# Tuning a nanobody against Prevotella scopos thioredoxin

The target is thioredoxin from Prevotella scopos, possibly a single domain of it: MSECFSKKHLGNPISDMMEFGNKNADIVITTFISLRCTHCRKVVNDVINLLTQFPKRFLWRVVIDGVYHPAMPEDVFAKINARQLNLLRLYHQDKKQCMKALRGWNIMRNNIKDAYLIAAYRHQLEMLQSKNISHYPHIWVNDYIFPKEYTIKDLLCMQDEIIQLR

The starting binder is a nanobody: QVQLQESGGGLVQPGGSLRLSCTASESIRSFDSMGWYRQISGKERELVARIKTYRGITDYSDSVKGRFTITRDNTKNTVYLQMNSLKRGDTAVYYCNAFRDNFIDDENIWGQGTQVTVSS

The predicted pose of the binder on its target:
């Protein structure tokens, strides 16, 4: 099996990412997605299917893009990002409900007033902007950028190589 | 396997205090919550106190509010239950619990239990 992982990601960690699956898994999939991106929906469904079939083998981390400017008032930020904030609220309340919302791509708006949650998401977006991601979805597998030529399902054929690269 | 090691139980007079400790074999930040349950003889195991990893939100049963305090130390991977103003009705085996909301199944990890006896 040919190996094509050649680029390590150099970005700083993003704090407080949503995580699903086995925290001790050897293969960590990080997806940077946009709710406006139709291909992101397919990637999310493929990852959820993978985690469902192999619940011990993968850890999935998710960061959802939103709208942020340094001068943006907090109330404007919360309104524009109402879907993302509601998903994060749901994640902290009940990960299973968060997973259902992601699987169905049914992420409802909610006027979130929790200042702590708003600040945490704002900080995530500040860090996300520093990574200069030009296209969504953007995918990391362990320390490497996942090549655009591959699909999430291809990870099943590449597990041993990914583990050995660690 | 995640392991929880409890300590601090024992015999105490009514009105006294005890502090229970529970140390996890991995980072307690990996759980969604940690807490204490108790089993009074002849009854079902019941929640006493819980602390969520997210923001340190605490939850107490009505029977212990104002008397018991749950805290955590992330650097020591330890959760504490400070039990003050103990009553005879607090006599039970106290179990540490670590909870992880697995998107398929919930993961509950239990300690071995430590006996707390309040007697005169």

On the target, the site combines a lysine-rich patch (K95 and K96 in a helix, K23 in a loop), a hydrophobic patch (F20, L51 and M99), and a group formed by H92, D114 and Y116. Numbering runs sequentially along each chain rather than by an antibody scheme.

The binder's CDR1 reaches target K23 and K95, the latter through a salt bridge from D32. CDR2 covers H92, D114 and Y116, while CDR3 spans the lysines and the hydrophobic patch. All structures and outcomes here are computed predictions, and none has been checked at the bench. Each step makes one swap in the binder and is judged against the current lead, the best design up to that point.

## Step 1: R55N

What R55N produces is much weaker predicted binding. In CDR2, the binder's R55 forms a salt bridge with target D114 and lies against Y116. The asparagine cannot be placed with confidence, so its contacts are unknown, but a short, neutral side chain would be a poor substitute in that charge pair. The starting design remains the lead.

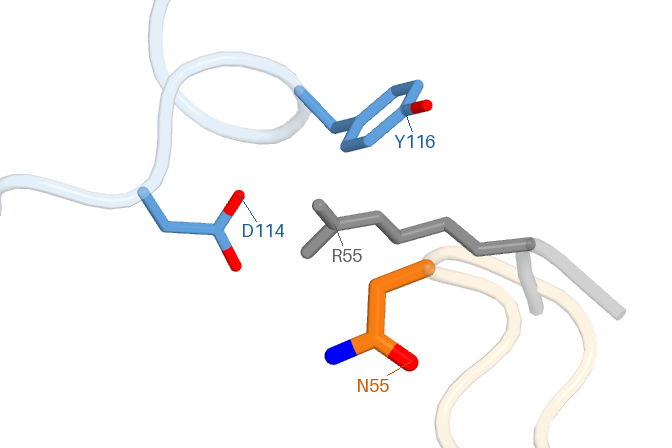
R55N near target D114 and Y116, with the old side chain in gray, the new one in orange and target residues in blue. These views use one predicted model apiece and draw its polar contacts as dashes; the text counts only contacts that most of the models share.

## Step 2: F103M

When F103M is modeled, the complex is destabilized. The binder's F103, in CDR3, rests on target F20, L51 and M99. Methionine is also hydrophobic, though more flexible, and the model gives it no reliable position. That leaves the cause unclear, and the swap is dropped.

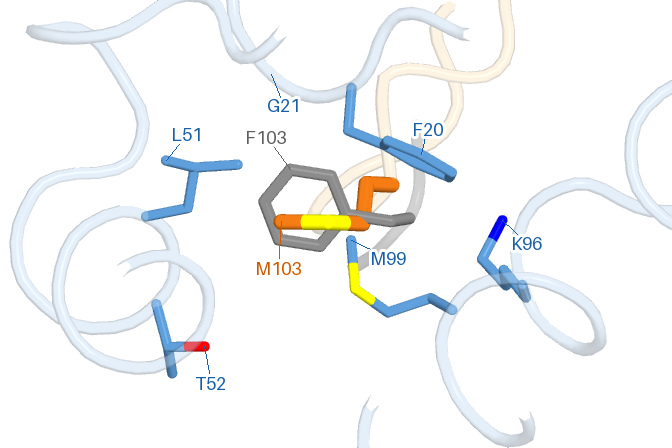
F103M with target F20, G21, L51, T52, K96 and M99.

## Step 3: N102S

Our model estimates that N102S leaves binding about where it was. The binder's N102, also in CDR3, only grazes target K96, whereas the serine makes a hydrogen bond to K96 through its own backbone. That bond brings no evident benefit, and the two small polar residues seem interchangeable in this setting. N102 stays.

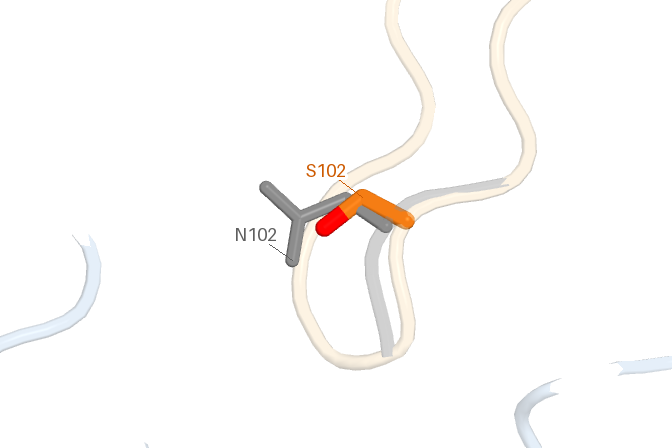
N102S, with no target residue near enough to be drawn.

## Step 4: F103G

Once F103G is made, the binder is predicted to grip the target far more tightly. The ring's contacts with target F20, L51 and M99 disappear, and the glycine merely brushes F20, K95, K96 and M99. Its neighbors gain, however: binder N102 now lies against target G21 and makes a backbone-to-backbone hydrogen bond with it, while binder I104 settles onto target L51.

Glycine takes up little room and allows backbone angles that other residues resist. I infer that it lets CDR3 seat itself in a way that neither phenylalanine nor methionine permits, so a side chain with good-looking contacts may still be holding its loop back. F103G becomes the current lead.

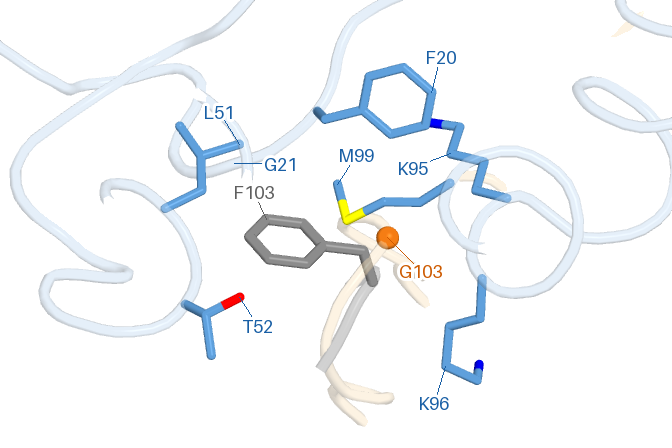
F103G with target F20, G21, L51, T52, K95, K96 and M99.

## Step 5: F31Y

Binding-wise, the F31Y variant is predicted to be improved. In CDR1, the binder's F31 has no persistent contact with the target, but tyrosine lies against target K23. Binder E26 also gains a salt bridge to K23, and binder R100 gains a hydrogen bond to the backbone of target G21, at the price of coming close to the similarly charged K95.

The added hydroxyl may make the ring more comfortable beside a lysine, helping to organize the contacts around this target loop. The swap is kept, and the current lead is now F31Y+F103G.

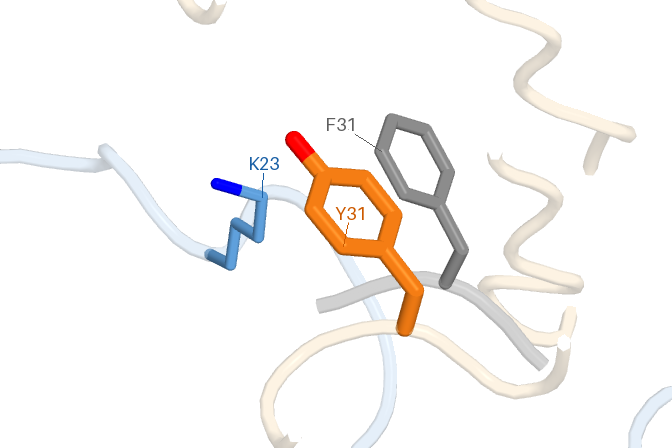
F31Y beside target K23.

## Step 6: R100M

The R100M variant is expected to lose affinity. At this CDR3 position, methionine preserves the contact with target K23 and removes the positive charge near K95, but it gives up the hydrogen bond to the G21 backbone. Binder D101 also stops resting against target K96, although binder I104 picks up target P55. The arginine's hydrogen bonding appears to be worth more than relief from repulsion, and R100 stays.

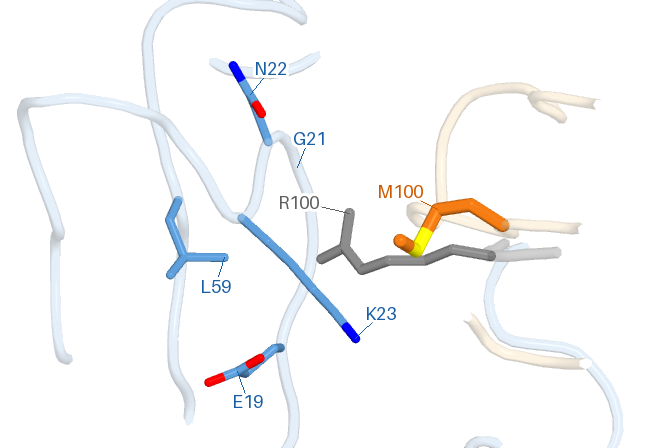
R100M with target E19, G21, N22, K23 and L59.

## Step 7: D101N

What D101N yields in the model is weaker binding. The binder's D101 sits in CDR3 against target K95 and K96, with a salt bridge to K96 and hydrogen bonding to K95 that involves the backbone. Asparagine still touches both lysines and avoids the like charge of target D94, but those polar bonds vanish.

The losses spread: binder E26 lets go of target K23, and binder R100 leaves both G21 and K23. Since the two side chains are nearly the same shape, the carboxylate is probably what anchors this stretch. The lead keeps D101.

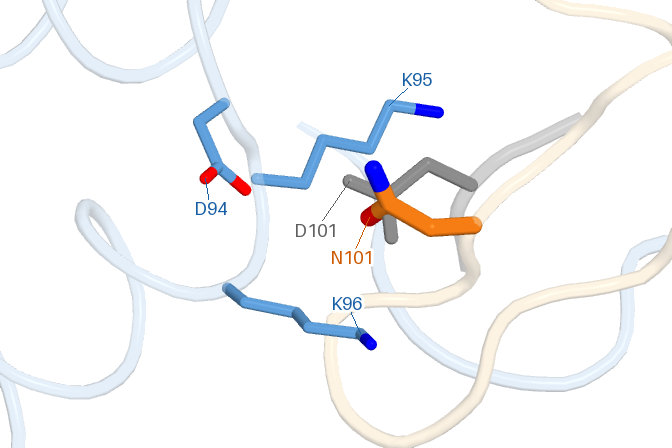
D101N with target D94, K95 and K96.

## Step 8: Y54H

With Y54H modeled, the complex is less stable. The binder's Y54, in CDR2, lies against target H92 and Y116, and histidine touches the same residues, so the contacts alone do not explain the drop. Its smaller, more polar ring may cover that surface less well. The swap is set aside.

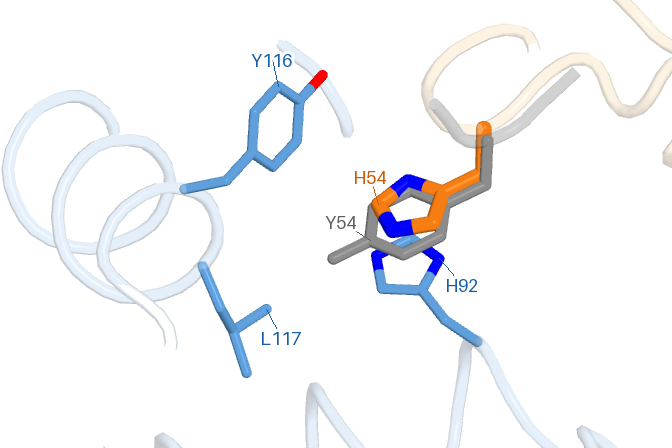
Y54H with target H92, Y116 and L117.

## Step 9: Y54T

Our model estimates that Y54T sharply diminishes binding. Where tyrosine meets both target H92 and Y116, threonine loses H92 and only skims Y116. A short, branched side chain presumably lacks the reach and the flat face to lie against those rings. Y54 stays.

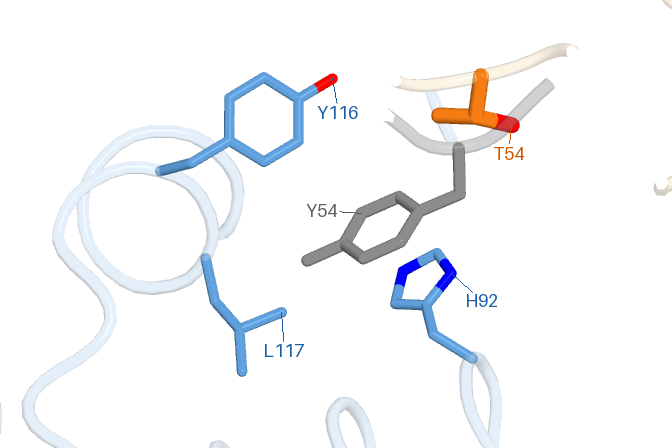
Y54T with target H92, Y116 and L117.

## Step 10: R55F

Once R55F is made, the binder is expected to hold the target far more loosely. The salt bridge to target D114 and the contact with Y116 both go, leaving phenylalanine in glancing contact with H92 and D114. A nonpolar ring has little to offer a carboxylate, and bulk alone does not seem to replace arginine. The lead is unchanged.

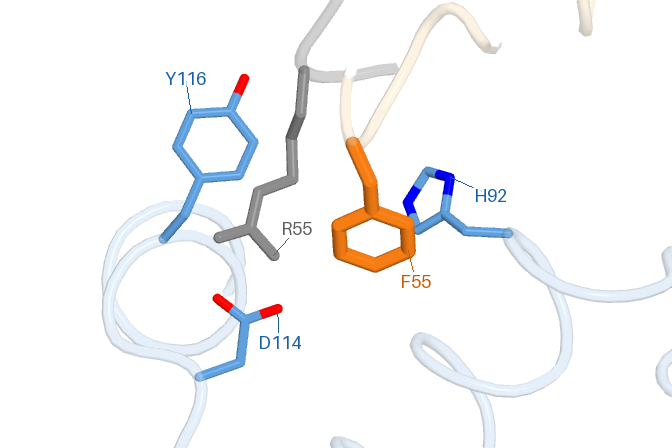
R55F with target H92, D114 and Y116.

## Step 11: Y54R

In predicted binding, the Y54R variant is severely impaired. Arginine retains tyrosine's contacts with target H92 and Y116 and even adds a hydrogen bond to H92, while binder E26 loses its salt bridge to target K23. These changes hardly account for so large a fall. Taken with histidine and threonine, the result suggests that the position prefers a large, neutral aromatic ring, and tyrosine is retained.

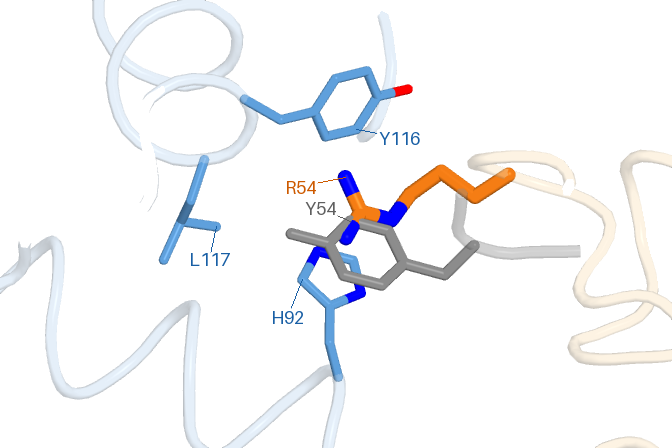
Y54R with target H92, Y116 and L117.

## Step 12: R55S

The R55S variant is predicted to lose affinity. Serine makes no lasting contact with the target, so arginine's hold on target D114 and Y116 is forfeited. The penalty is milder than with phenylalanine, perhaps because a small polar group is easier to accommodate. Every replacement tried here lacks the positive charge and fares worse, which points to the salt bridge. R55 stays.

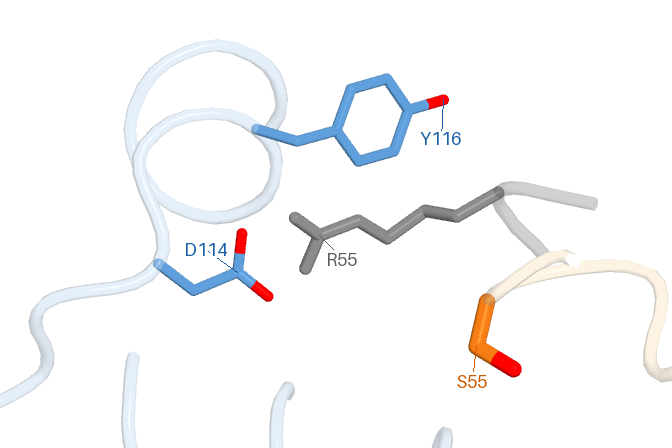
R55S with target D114 and Y116.

## Step 13: R100K

What R100K gives is weaker computed binding. Lysine keeps the charge but has no stable contact with the target, losing both the G21 hydrogen bond and the contact with K23. Binder E26 also loses its bridge to target K23, and binder D101 no longer rests against target K96. Read alongside methionine, this suggests that the position depends on arginine's guanidinium group reaching the target backbone, more than on charge or length alone. The swap is dropped.

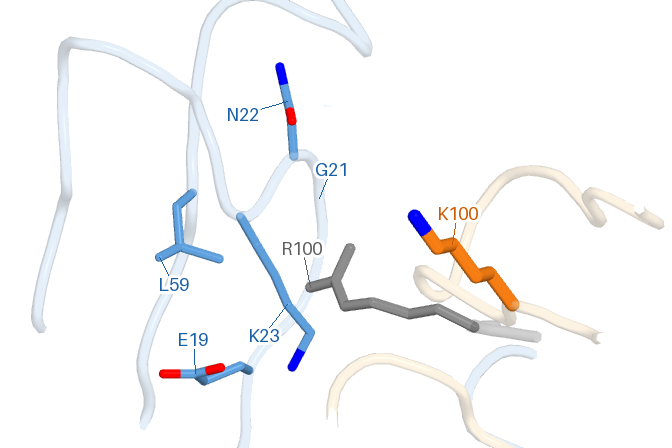
R100K with target E19, G21, N22, K23 and L59.

## Step 14: N102F

When N102F is modeled, the complex is strongly destabilized. Locally, little looks amiss: phenylalanine keeps asparagine's backbone hydrogen bond and contact with target G21, and adds target N22. Binder I104 and D106 also gain contacts with target T52 and K96, respectively.

However, binder R100 loses target G21 and K23, and binder E26 loses its bridge to K23. The bulky ring probably shifts CDR3 at the expense of that network. Serine was tolerated here, albeit in the starting design, which fits a preference for small polar residues. N102 stays.

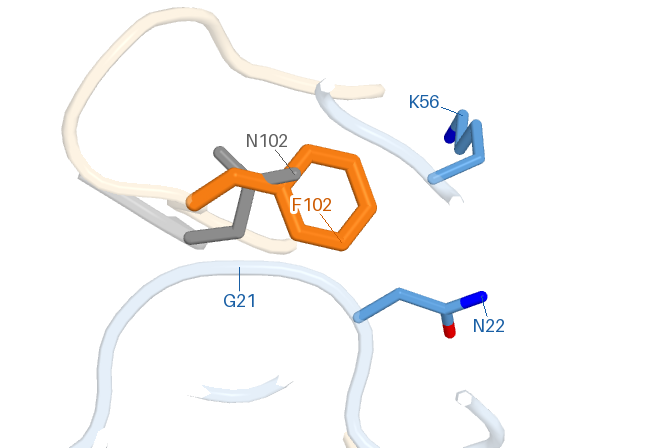
N102F with target G21, N22 and K56.

## Step 15: Y31L

Our model estimates that Y31L reduces binding. Tyrosine's contact with target K23 disappears, leucine finds no consistent partner, and the bridge from binder E26 to K23 is lost too. Both leucine and the original phenylalanine trail tyrosine, so hydrophobic bulk seems insufficient, and the hydroxyl-bearing ring is the likely advantage. Y31 stays.

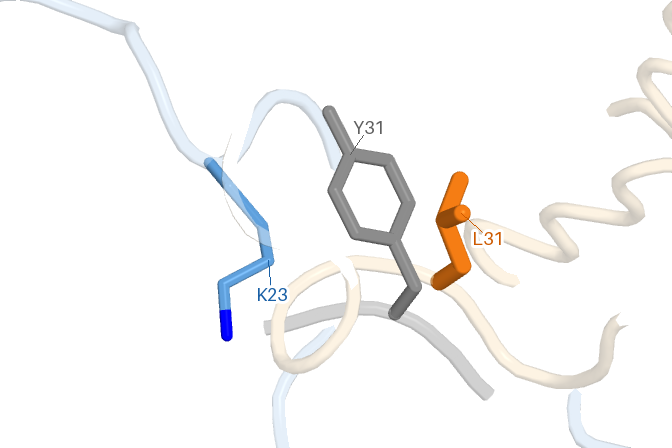
Y31L beside target K23.

## The resulting design

The best design overall is F31Y+F103G: QVQLQESGGGLVQPGGSLRLSCTASESIRSYDSMGWYRQISGKERELVARIKTYRGITDYSDSVKGRFTITRDNTKNTVYLQMNSLKRGDTAVYYCNAFRDNGIDDENIWGQGTQVTVSS

It is predicted to bind far better than the starting nanobody, though confidence in the modeled interface is only moderate.

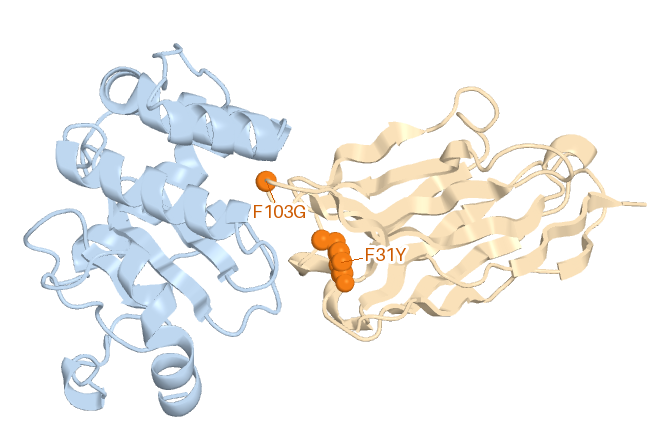
The whole final complex, with the target in pale blue, the binder in pale orange and the side chains that differ from the start as orange spheres.

## What this target wants from a binder

The predictions favor acidic partners for the target's lysines. Binder D101 at K96 is the directly tested case, while E26 at K23, D32 at K95 and D106 at K96 form salt bridges but were never swapped. Around the target's G21–K23 loop, the models prefer tyrosine at binder position 31, arginine at 100 and a small polar residue at 102. Glycine at 103 appears to let CDR3 settle, with binder I104 covering target L51 and M99. In CDR2, they favor tyrosine at 54 against target H92 and Y116, and arginine at 55 to pair with target D114.

The predictions argue against bulk at binder positions 102 and 103, against removing the charge at 55 or 101, and against seemingly conservative substitutes for Y54 or R100. A new local contact is a poor guide on its own, especially when it comes at the cost of the network around target G21 and K23.